# Antibody Fv variants against a Rhodococcus toxin

The target was a toxin from Rhodococcus: MSGDAGIYAAEHHVYVADLDHDNPARQFRLGVDPNERLLELVVLRYDSGNELLIHAMKARSQDVDLL

Starting Fv, each chain numbered sequentially: VH: EVQLVESGAEVKKPGSSVKVSCKASGDSYSYPYLSWVRQAPGQGLEWMGGIYLNDDETNYAQKFQGRVTITADESTSTAYMELSSLRSEDTAVYYCARDTIDVSVGRPTLEITAVWGQGTTVTVSS VL: QSALTQPASVSGSLGQSVTISCTGSSSNIGGYYIVSWYQQHPGKAPNLMIYDTIRASGVSNRFSGSKSGNTASLTISGLQAEDEADYYCSSGPYGSPGVFGGGTKLTVL

Predicted starting complex, target first:
């Protein structure tokens, strides 16, 4: 998975859920990459508003049930 | 409490192949990516490749492309690494390792951890 | 292709701090890749210590990771005898160990 595809999908998300509240905050997302593939993602959100993508892979069958 | 248990030590001749297994116990479903990493005696760690257990998509380090095949059997929670055309420099400990991030929809937690097998010693000698 | 460069060895006295560097390029450390740090004691499998700048579960707060430009750093404060081990950085796309550095032997004096 290219880093560009993951960042694109994180910005083009179709599902968002908060994970355990920690410092920084953590978010699970489903997003669509430039090739129209659904990706499962985890984003860290800092108090500054900065975001860091730490996990990206093709969405699993269990993820589809969230939509 | 997930464990990875690898198959036993192997002694092989040059030119042959070896297939190492890695069986997950516990909740292997939560950890979708499994890697193979080797370590020759007195040397550093060397990533060989890995597999996404949800769709069997693989990726290989370029050095091993064409010689390594990584597969998985979801029904037995077992992954396999087969290395062909063995040479003496393939003598190493072979580790399987799971994804460093665990995310689960049913459990809204993020766990940053890695689980490694105990290692399988493969010795290639004439 | 792109290697991660670590010093071969570092040393520090009990109670002191040491920093181990891992230098690469903009295509691995300076890019989209996650840098991880592993500790390995002789005869044992590696243990994940740091994922990017986040400590792995159960890892002491004496261990910290940072990244600036093309260099990642592992800092160990309050050195203890059990910290004597080999330390590896790794850089790869999300959630996967990838290319490893050559390793650094830490000696605690």
């Amino acid at each position: 998975m290219s880093g560009d595809a993951g960042i694109y999908a994180a910005e083009h998300h179709v599902y968002v859920a908060d994970l355990d509240h920690d410092n920084p905050a953590r978010q699970f997302r489903l997003g669509v990459d430039p090739n129209e593939r659904l990706l499962e993602l985890v984003v860290l959100r800092y108090d500054s508003g900065n975001e860091l993508l730490i996990h990206a892979m093709k969405a699993r069958s269990q993820d589809v049930d969230l939509l | 409490e997930v464990q990875l248990v690898e198959s036993g030590a192997e002694v092989k001749k040059p030119g042959s192949s070896v297939k190492v297994s890695c069986k997950a116990s516990g909740d292997s479903y939560s950890y979708p990516y499994l890697s193979w990493v080797r370590q020759a005696p007195g040397q550093g760690l060397e990533w060989m490749g890995g597999i996404y257990l949800n769709d069997d998509e693989t990726n290989y380090a370029q050095k091993f492309q064409g010689r390594v095949t990584i597969t998985a059997d979801e029904s037995t929670s077992t992954a396999y690494m087969e290395l062909s055309s063995l040479r003496s420099e393939d003598t190493a400990v072979y580790y399987c390792a799971r994804d460093t991030i665990d995310v689960s929809v049913g459990r809204p937690t993020l766990e940053i951890t890695a689980v490694w097998g105990q290692g399988t010693t493969v010795t290639v000698s004439s | 292709q792109s290697a991660l460069t670590q010093p071969a060895s570092v040393s520090g006295s009990l109670g002191q701090s040491v920093t181990i560097s891992c230098t690469g390029s903009s295509s691995n450390i300076g890019g989209y890749y996650i840098v991880s740090w592993y500790q390995q004691h002789p005869g044992k499998a590696p243990n994940l210590m740091i994922y990017d700048t986040i400590r792995a579960s159960g890892v002491s707060n004496r261990f910290s990771g940072s990244k600036s430009g093309n260099t990642a750093s592992l800092t160990i404060s309050g050195l203890q005898a059990e910290d004597e081990a080999d330390y590896y950085c790794s850089s790869g796309p999300y959630g996967s160990p990838g290319v490893f550095g050559g390793g650094t032997k830490l000696t605690v004096l």

Every structure and binding outcome here was predicted by computer rather than measured.

1. Heavy p.Leu110Asp + light p.Ile54Asp. The leucine had touched target Arg26 and Val42, the isoleucine target Leu44. Predicted affinity fell, and the start remained the incumbent. No reliable pose emerged, possibly because carboxylates are costly to bury against nonpolar side chains.

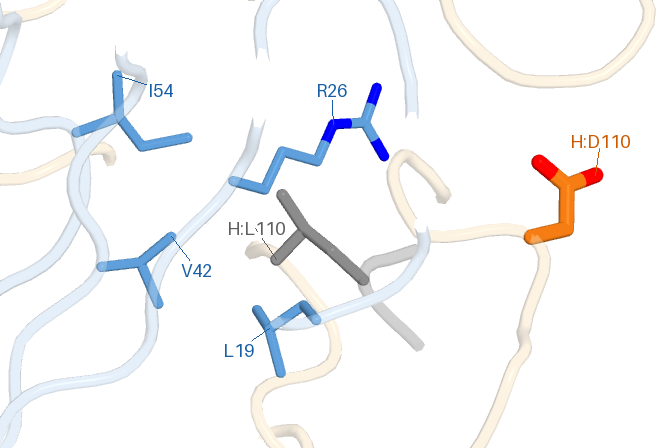
Heavy p.Leu110Asp on the earlier pose, old side chain gray and new orange, with target Arg26 and Val42 in blue. Dashes in these pictures mark polar contacts in a single prediction; the description keeps to bonds found in a majority of the models.

2. Heavy p.Pro32Ala + p.Asn54Asp. These residues had rested on target Met57 and Arg60, respectively. The predicted effect was positive, and this mutant became the incumbent. Ala32 only grazed Met57, while Asp54 lay against target Lys58. An acid may suit that basic neighborhood, though neither edit was tested alone.

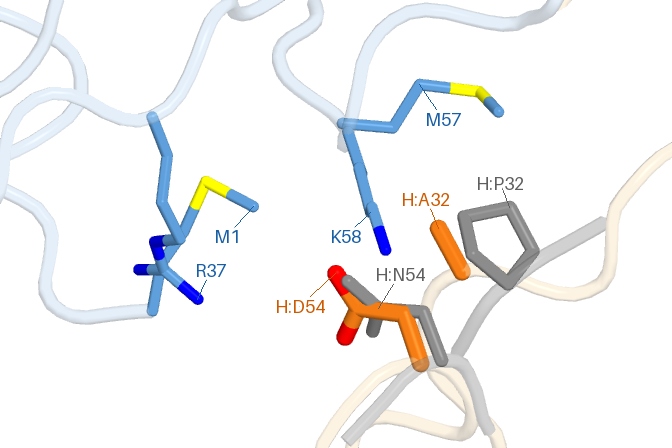
Heavy p.Pro32Ala + p.Asn54Asp on the new pose, with target Met57 and Lys58.

3. Heavy p.Val103Asn + light p.Tyr51Trp. The valine had contacted target Leu19, Phe28, Val42 and Arg60; the tyrosine had hydrogen-bonded to target Ile54's backbone. The pair was predicted to be neutral and was dropped. In a shifted pose, Asn103 brushed target His55 and Trp51 covered target Leu44 and Ile54. New light-chain contacts perhaps offset the losses.

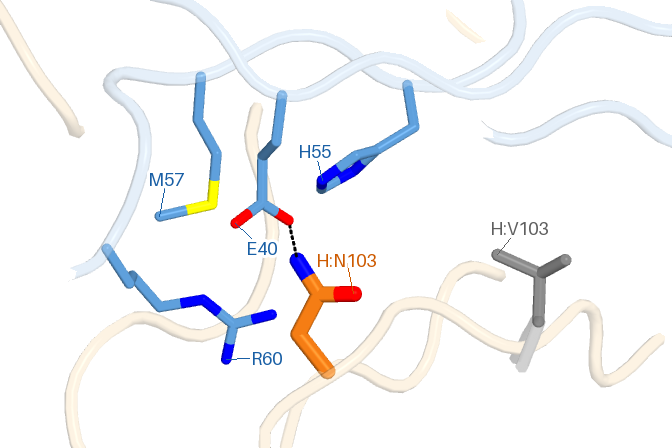
Heavy p.Val103Asn on the new pose, with target His55 and Arg60.

4. Heavy p.Glu57Ile + light p.Tyr94Phe. The glutamate had skimmed target Ser2; the tyrosine had bonded to that residue's backbone and lain along target Leu53 to Ala56. Predicted affinity was essentially unchanged, so the incumbent stayed. Ile57 made no lasting contact, but Phe94 kept the ring's packing, suggesting the hydroxyl was dispensable.

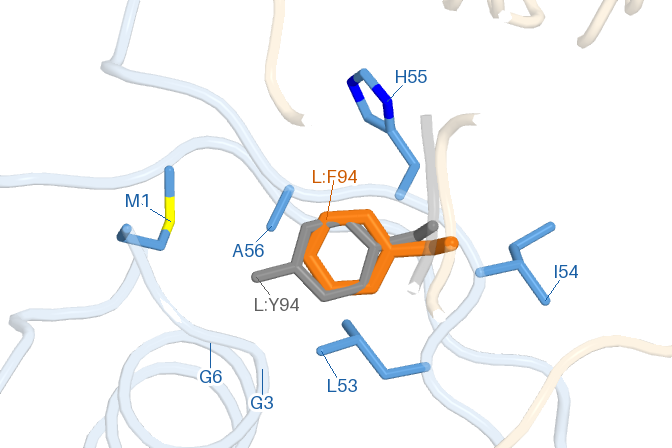
Light p.Tyr94Phe with target Leu53 to Ala56.

5. Heavy p.Tyr29Phe + light p.Thr53Ala. Neither old residue had consistently touched the target. The mutant was superior by the score and became the incumbent. Phe29 stayed out of contact and Ala53 just reached target Pro24, so the contacts did not explain the gain.

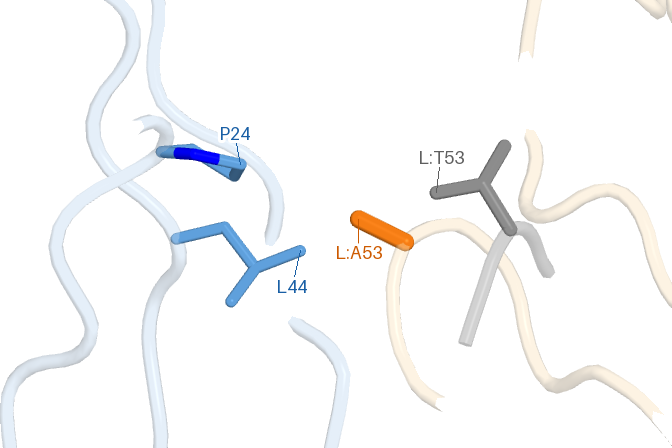
Light p.Thr53Ala with target Pro24 and Leu44.

6. Heavy p.Asp99Leu + p.Ile101Phe + p.Thr109Met. Only the isoleucine had held a steady contact, with target His55. Predicted affinity rose sharply, and all three edits were carried forward. Phe101 covered target Ile54 and His55, its backbone bonding to target Arg60; Met109 grazed target Leu19, and Leu99 had no steady partner. Heavy Tyr33 also engaged His55, and heavy Tyr31 packed against Arg60. The larger ring may have filled the site better, but no edit was isolated.

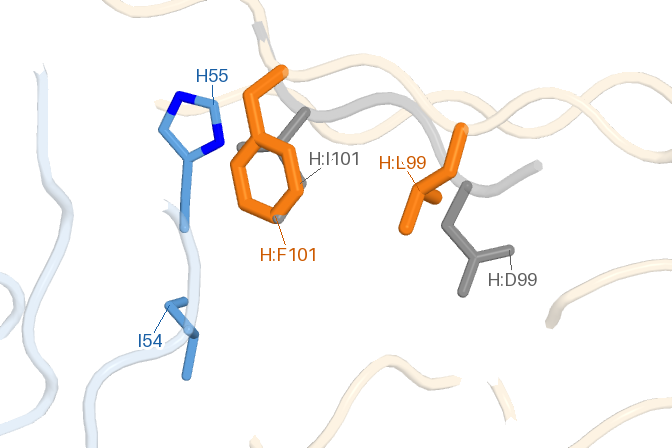
Heavy p.Asp99Leu + p.Ile101Phe with target Ile54 and His55.

7. Heavy p.Ala32Ser + light p.Ile34Val. The alanine had brushed target Met57, and the isoleucine had touched target Leu52 and Ile54. The predicted effect was neutral, leaving the incumbent in place. Ser32 remained marginal and Val34 retained Ile54, so the Leu52 contact probably mattered little.

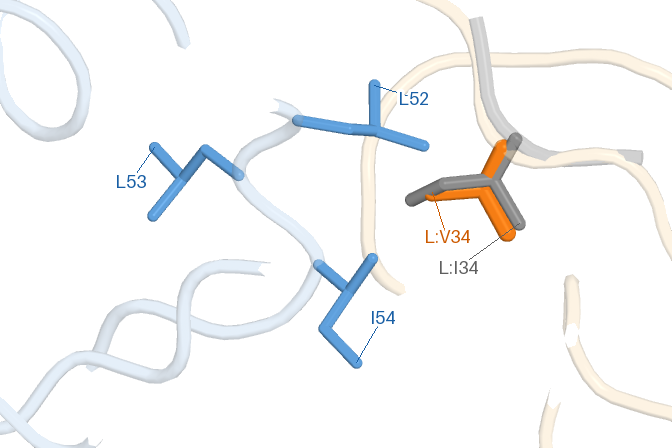
Light p.Ile34Val with target Leu52 and Ile54.

8. Heavy p.Tyr33Glu + p.Phe101Asn. The tyrosine had packed against target His55 and Met57 and hydrogen-bonded to His55 and the Ala56 backbone; the phenylalanine had covered target Ile54 and His55. Predicted affinity fell steeply, and the mutant was discarded. The pose shifted, with Glu33 disengaged and Asn101 scarcely reaching Ile54. Smaller polar side chains presumably could not replace the aromatic packing.

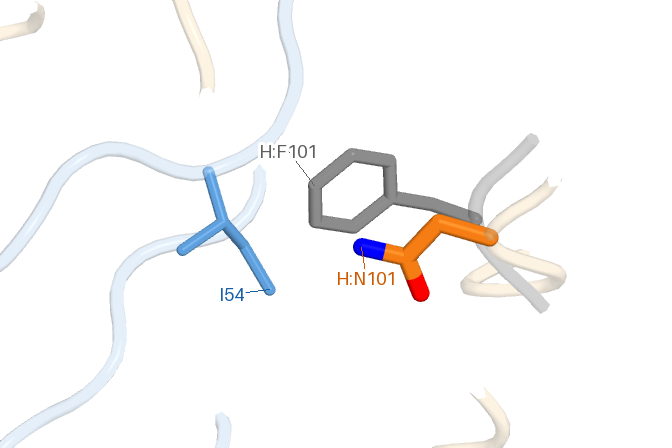
Heavy p.Phe101Asn on the new pose, with target Ile54.

9. Heavy p.Tyr33Ala + heavy p.Tyr52Ser + light p.Asp52Arg. On the target, Tyr33 had engaged His55 to Met57, Tyr52 had touched Met1, and Asp52 had met Leu44 and Tyr46. The mutant was inferior by the score and was not kept. Ala33 lost contact, whereas Ser52 bonded to Met1's backbone and Arg52 still bonded to Tyr46, making the missing Tyr33 ring the likeliest cause.

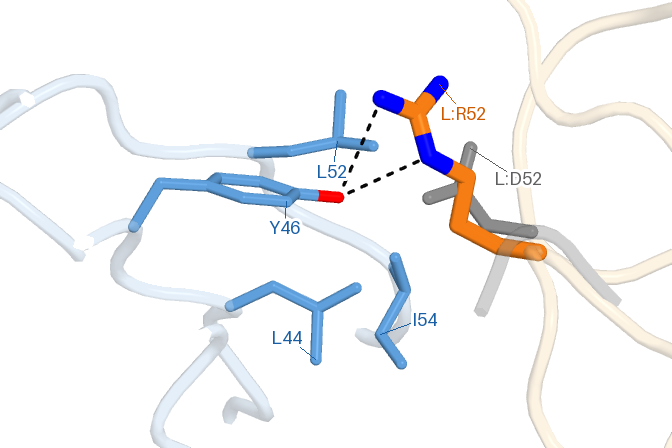
Light p.Asp52Arg with target Tyr46, Leu52 and Ile54.

10. Heavy p.Tyr31Gln + heavy p.Tyr52Leu + light p.Ile54Asp. Tyr31 had hydrogen-bonded to target Glu40 and Arg60 and touched Met57; the others had contacted target Met1 and Arg26, respectively. The set was predicted to be strongly deleterious, and the incumbent stood. Gln31 kept only Met57, the leucine retained Met1, and the aspartate formed a salt bridge with Arg26. That bridge apparently could not repay the lost bonds and packing.

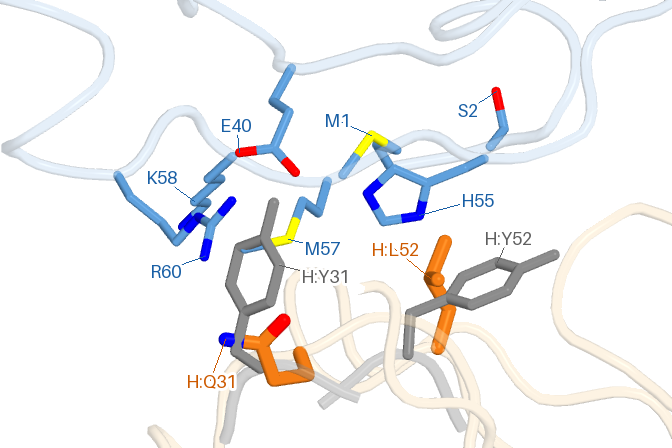
Heavy p.Tyr31Gln + p.Tyr52Leu with target Met1, Glu40, Met57 and Arg60.

11. Heavy p.Tyr33Leu + p.Ser104Leu + p.Val105Tyr. The tyrosine had engaged target His55 to Met57, the serine had grazed target Leu19, and the valine had touched target Phe28 and Leu66. The predicted effect was strongly negative, so none was kept. Tyr105 preserved the valine's contacts and bonded to target Asp63, but neither new leucine found a steady partner. Hydrophobicity alone seemed insufficient at heavy 33.

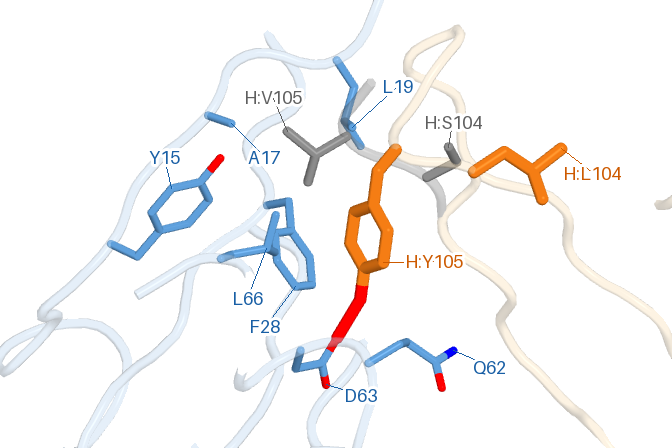
Heavy p.Ser104Leu + p.Val105Tyr with target Leu19, Phe28, Asp63 and Leu66.

12. Heavy p.Asp55Leu + light p.Ile54Tyr. The aspartate had paired with target Arg37 and bonded to target Met1's backbone; the isoleucine had rested on target Arg26. Predicted affinity fell markedly, and the incumbent remained. Leu55 offered Arg37 only a backbone hydrogen bond, while Tyr54 spread over target Arg26, Leu44 and Ile54. Heavy Tyr33 also lost its packing, which, with the broken salt bridge, may explain the drop.

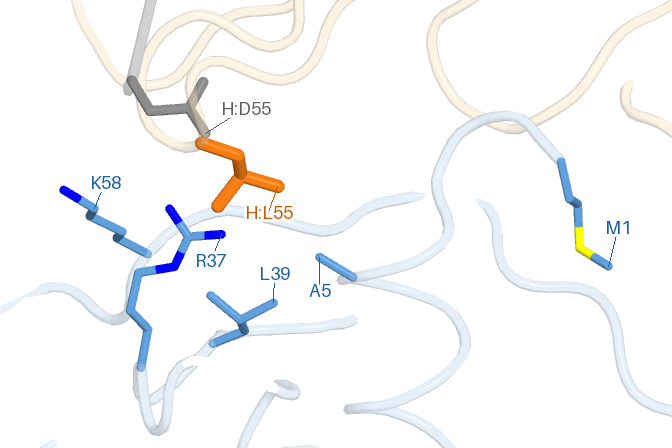
Heavy p.Asp55Leu with target Met1 and Arg37.

13. Heavy p.Tyr33Met + light p.Ile54Trp. The tyrosine had held target His55 to Met57, the isoleucine target Arg26. Far inferior by the score, this mutant was dropped. Its pose was too uncertain to assign contacts, though methionine cannot reproduce a tyrosine hydroxyl's hydrogen bonds.

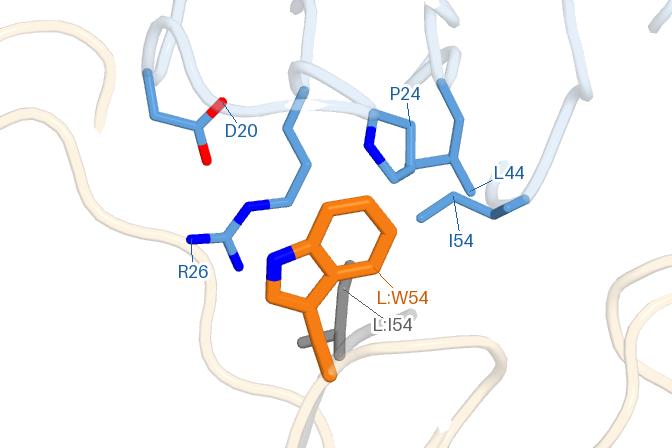
Light p.Ile54Trp with target Pro24, Arg26 and Leu44.

14. Heavy p.Ala32Met + light p.Asp52Ser. The alanine had skimmed target Met57; the aspartate had touched target Leu44 and bonded to target Tyr46. Predicted affinity held about level, and the incumbent stayed. Both new residues made only glancing contacts, suggesting the Tyr46 bond contributed little.

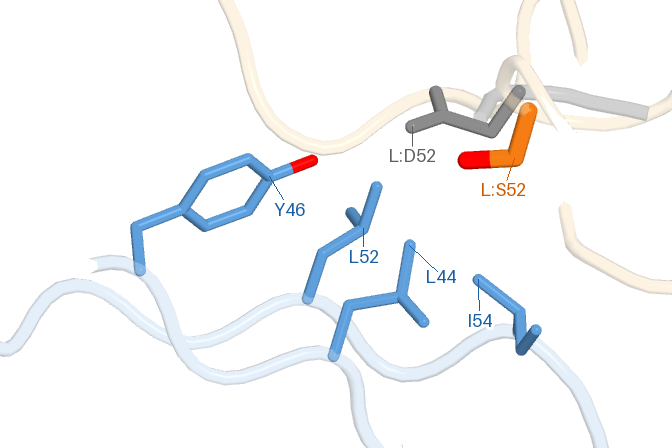
Light p.Asp52Ser with target Leu44 and Tyr46.

15. Heavy p.Tyr31Arg + light p.Asp52Glu. The tyrosine had bonded to target Glu40 and Arg60, the aspartate to target Tyr46. The pair was predicted to be neutral and was not adopted. Glu52 kept the Tyr46 bond. Arg31 formed a salt bridge with Glu40 but sat near the likewise positive Arg60, so attraction and repulsion may have cancelled.

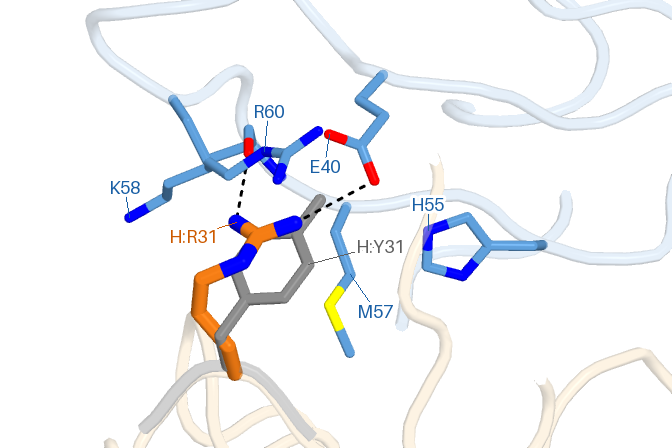
Heavy p.Tyr31Arg with target Glu40, Lys58 and Arg60.

The best design was mutant 6, whose predicted affinity was far above the start's. It carried heavy p.Tyr29Phe + p.Pro32Ala + p.Asn54Asp + p.Asp99Leu + p.Ile101Phe + p.Thr109Met, and light p.Thr53Ala.

Its sequence: VH: EVQLVESGAEVKKPGSSVKVSCKASGDSFSYAYLSWVRQAPGQGLEWMGGIYLDDDETNYAQKFQGRVTITADESTSTAYMELSSLRSEDTAVYYCARLTFDVSVGRPMLEITAVWGQGTTVTVSS VL: QSALTQPASVSGSLGQSVTISCTGSSSNIGGYYIVSWYQQHPGKAPNLMIYDAIRASGVSNRFSGSKSGNTASLTISGLQAEDEADYYCSSGPYGSPGVFGGGTKLTVL

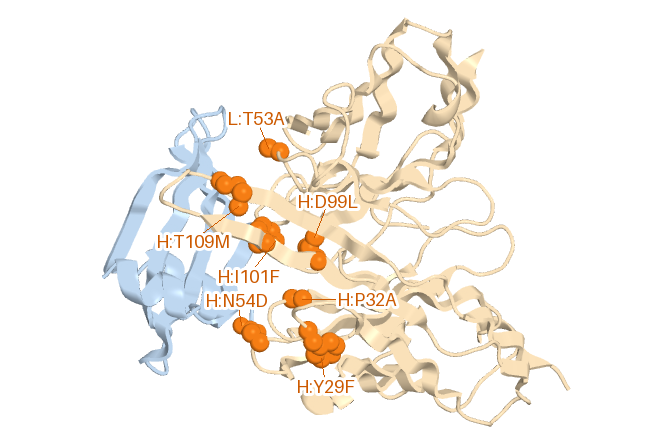
The final complex, target pale blue and binder pale orange, with side chains differing from the start as orange spheres.

The predictions favored aromatic side chains around target Ile54 to Met57: tyrosine at heavy 33, phenylalanine at heavy 101, and either at light 94. Nearby, they favored tyrosine or arginine at heavy 31, facing target Glu40, and aspartates at heavy 54 and 55, beside target Lys58 and Arg37. Nonpolar heavy Val103, Val105 and Leu110 covered the target patch of Leu19, Phe28, Val42 and Leu66, while heavy 32 and light 52 tolerated variety. The predictions argued against replacing heavy Tyr33 or Asp55, and against putting aspartate at heavy 110 or aspartate or a large aromatic at light 54. Because edits always came in combination, each single-position preference remains an inference.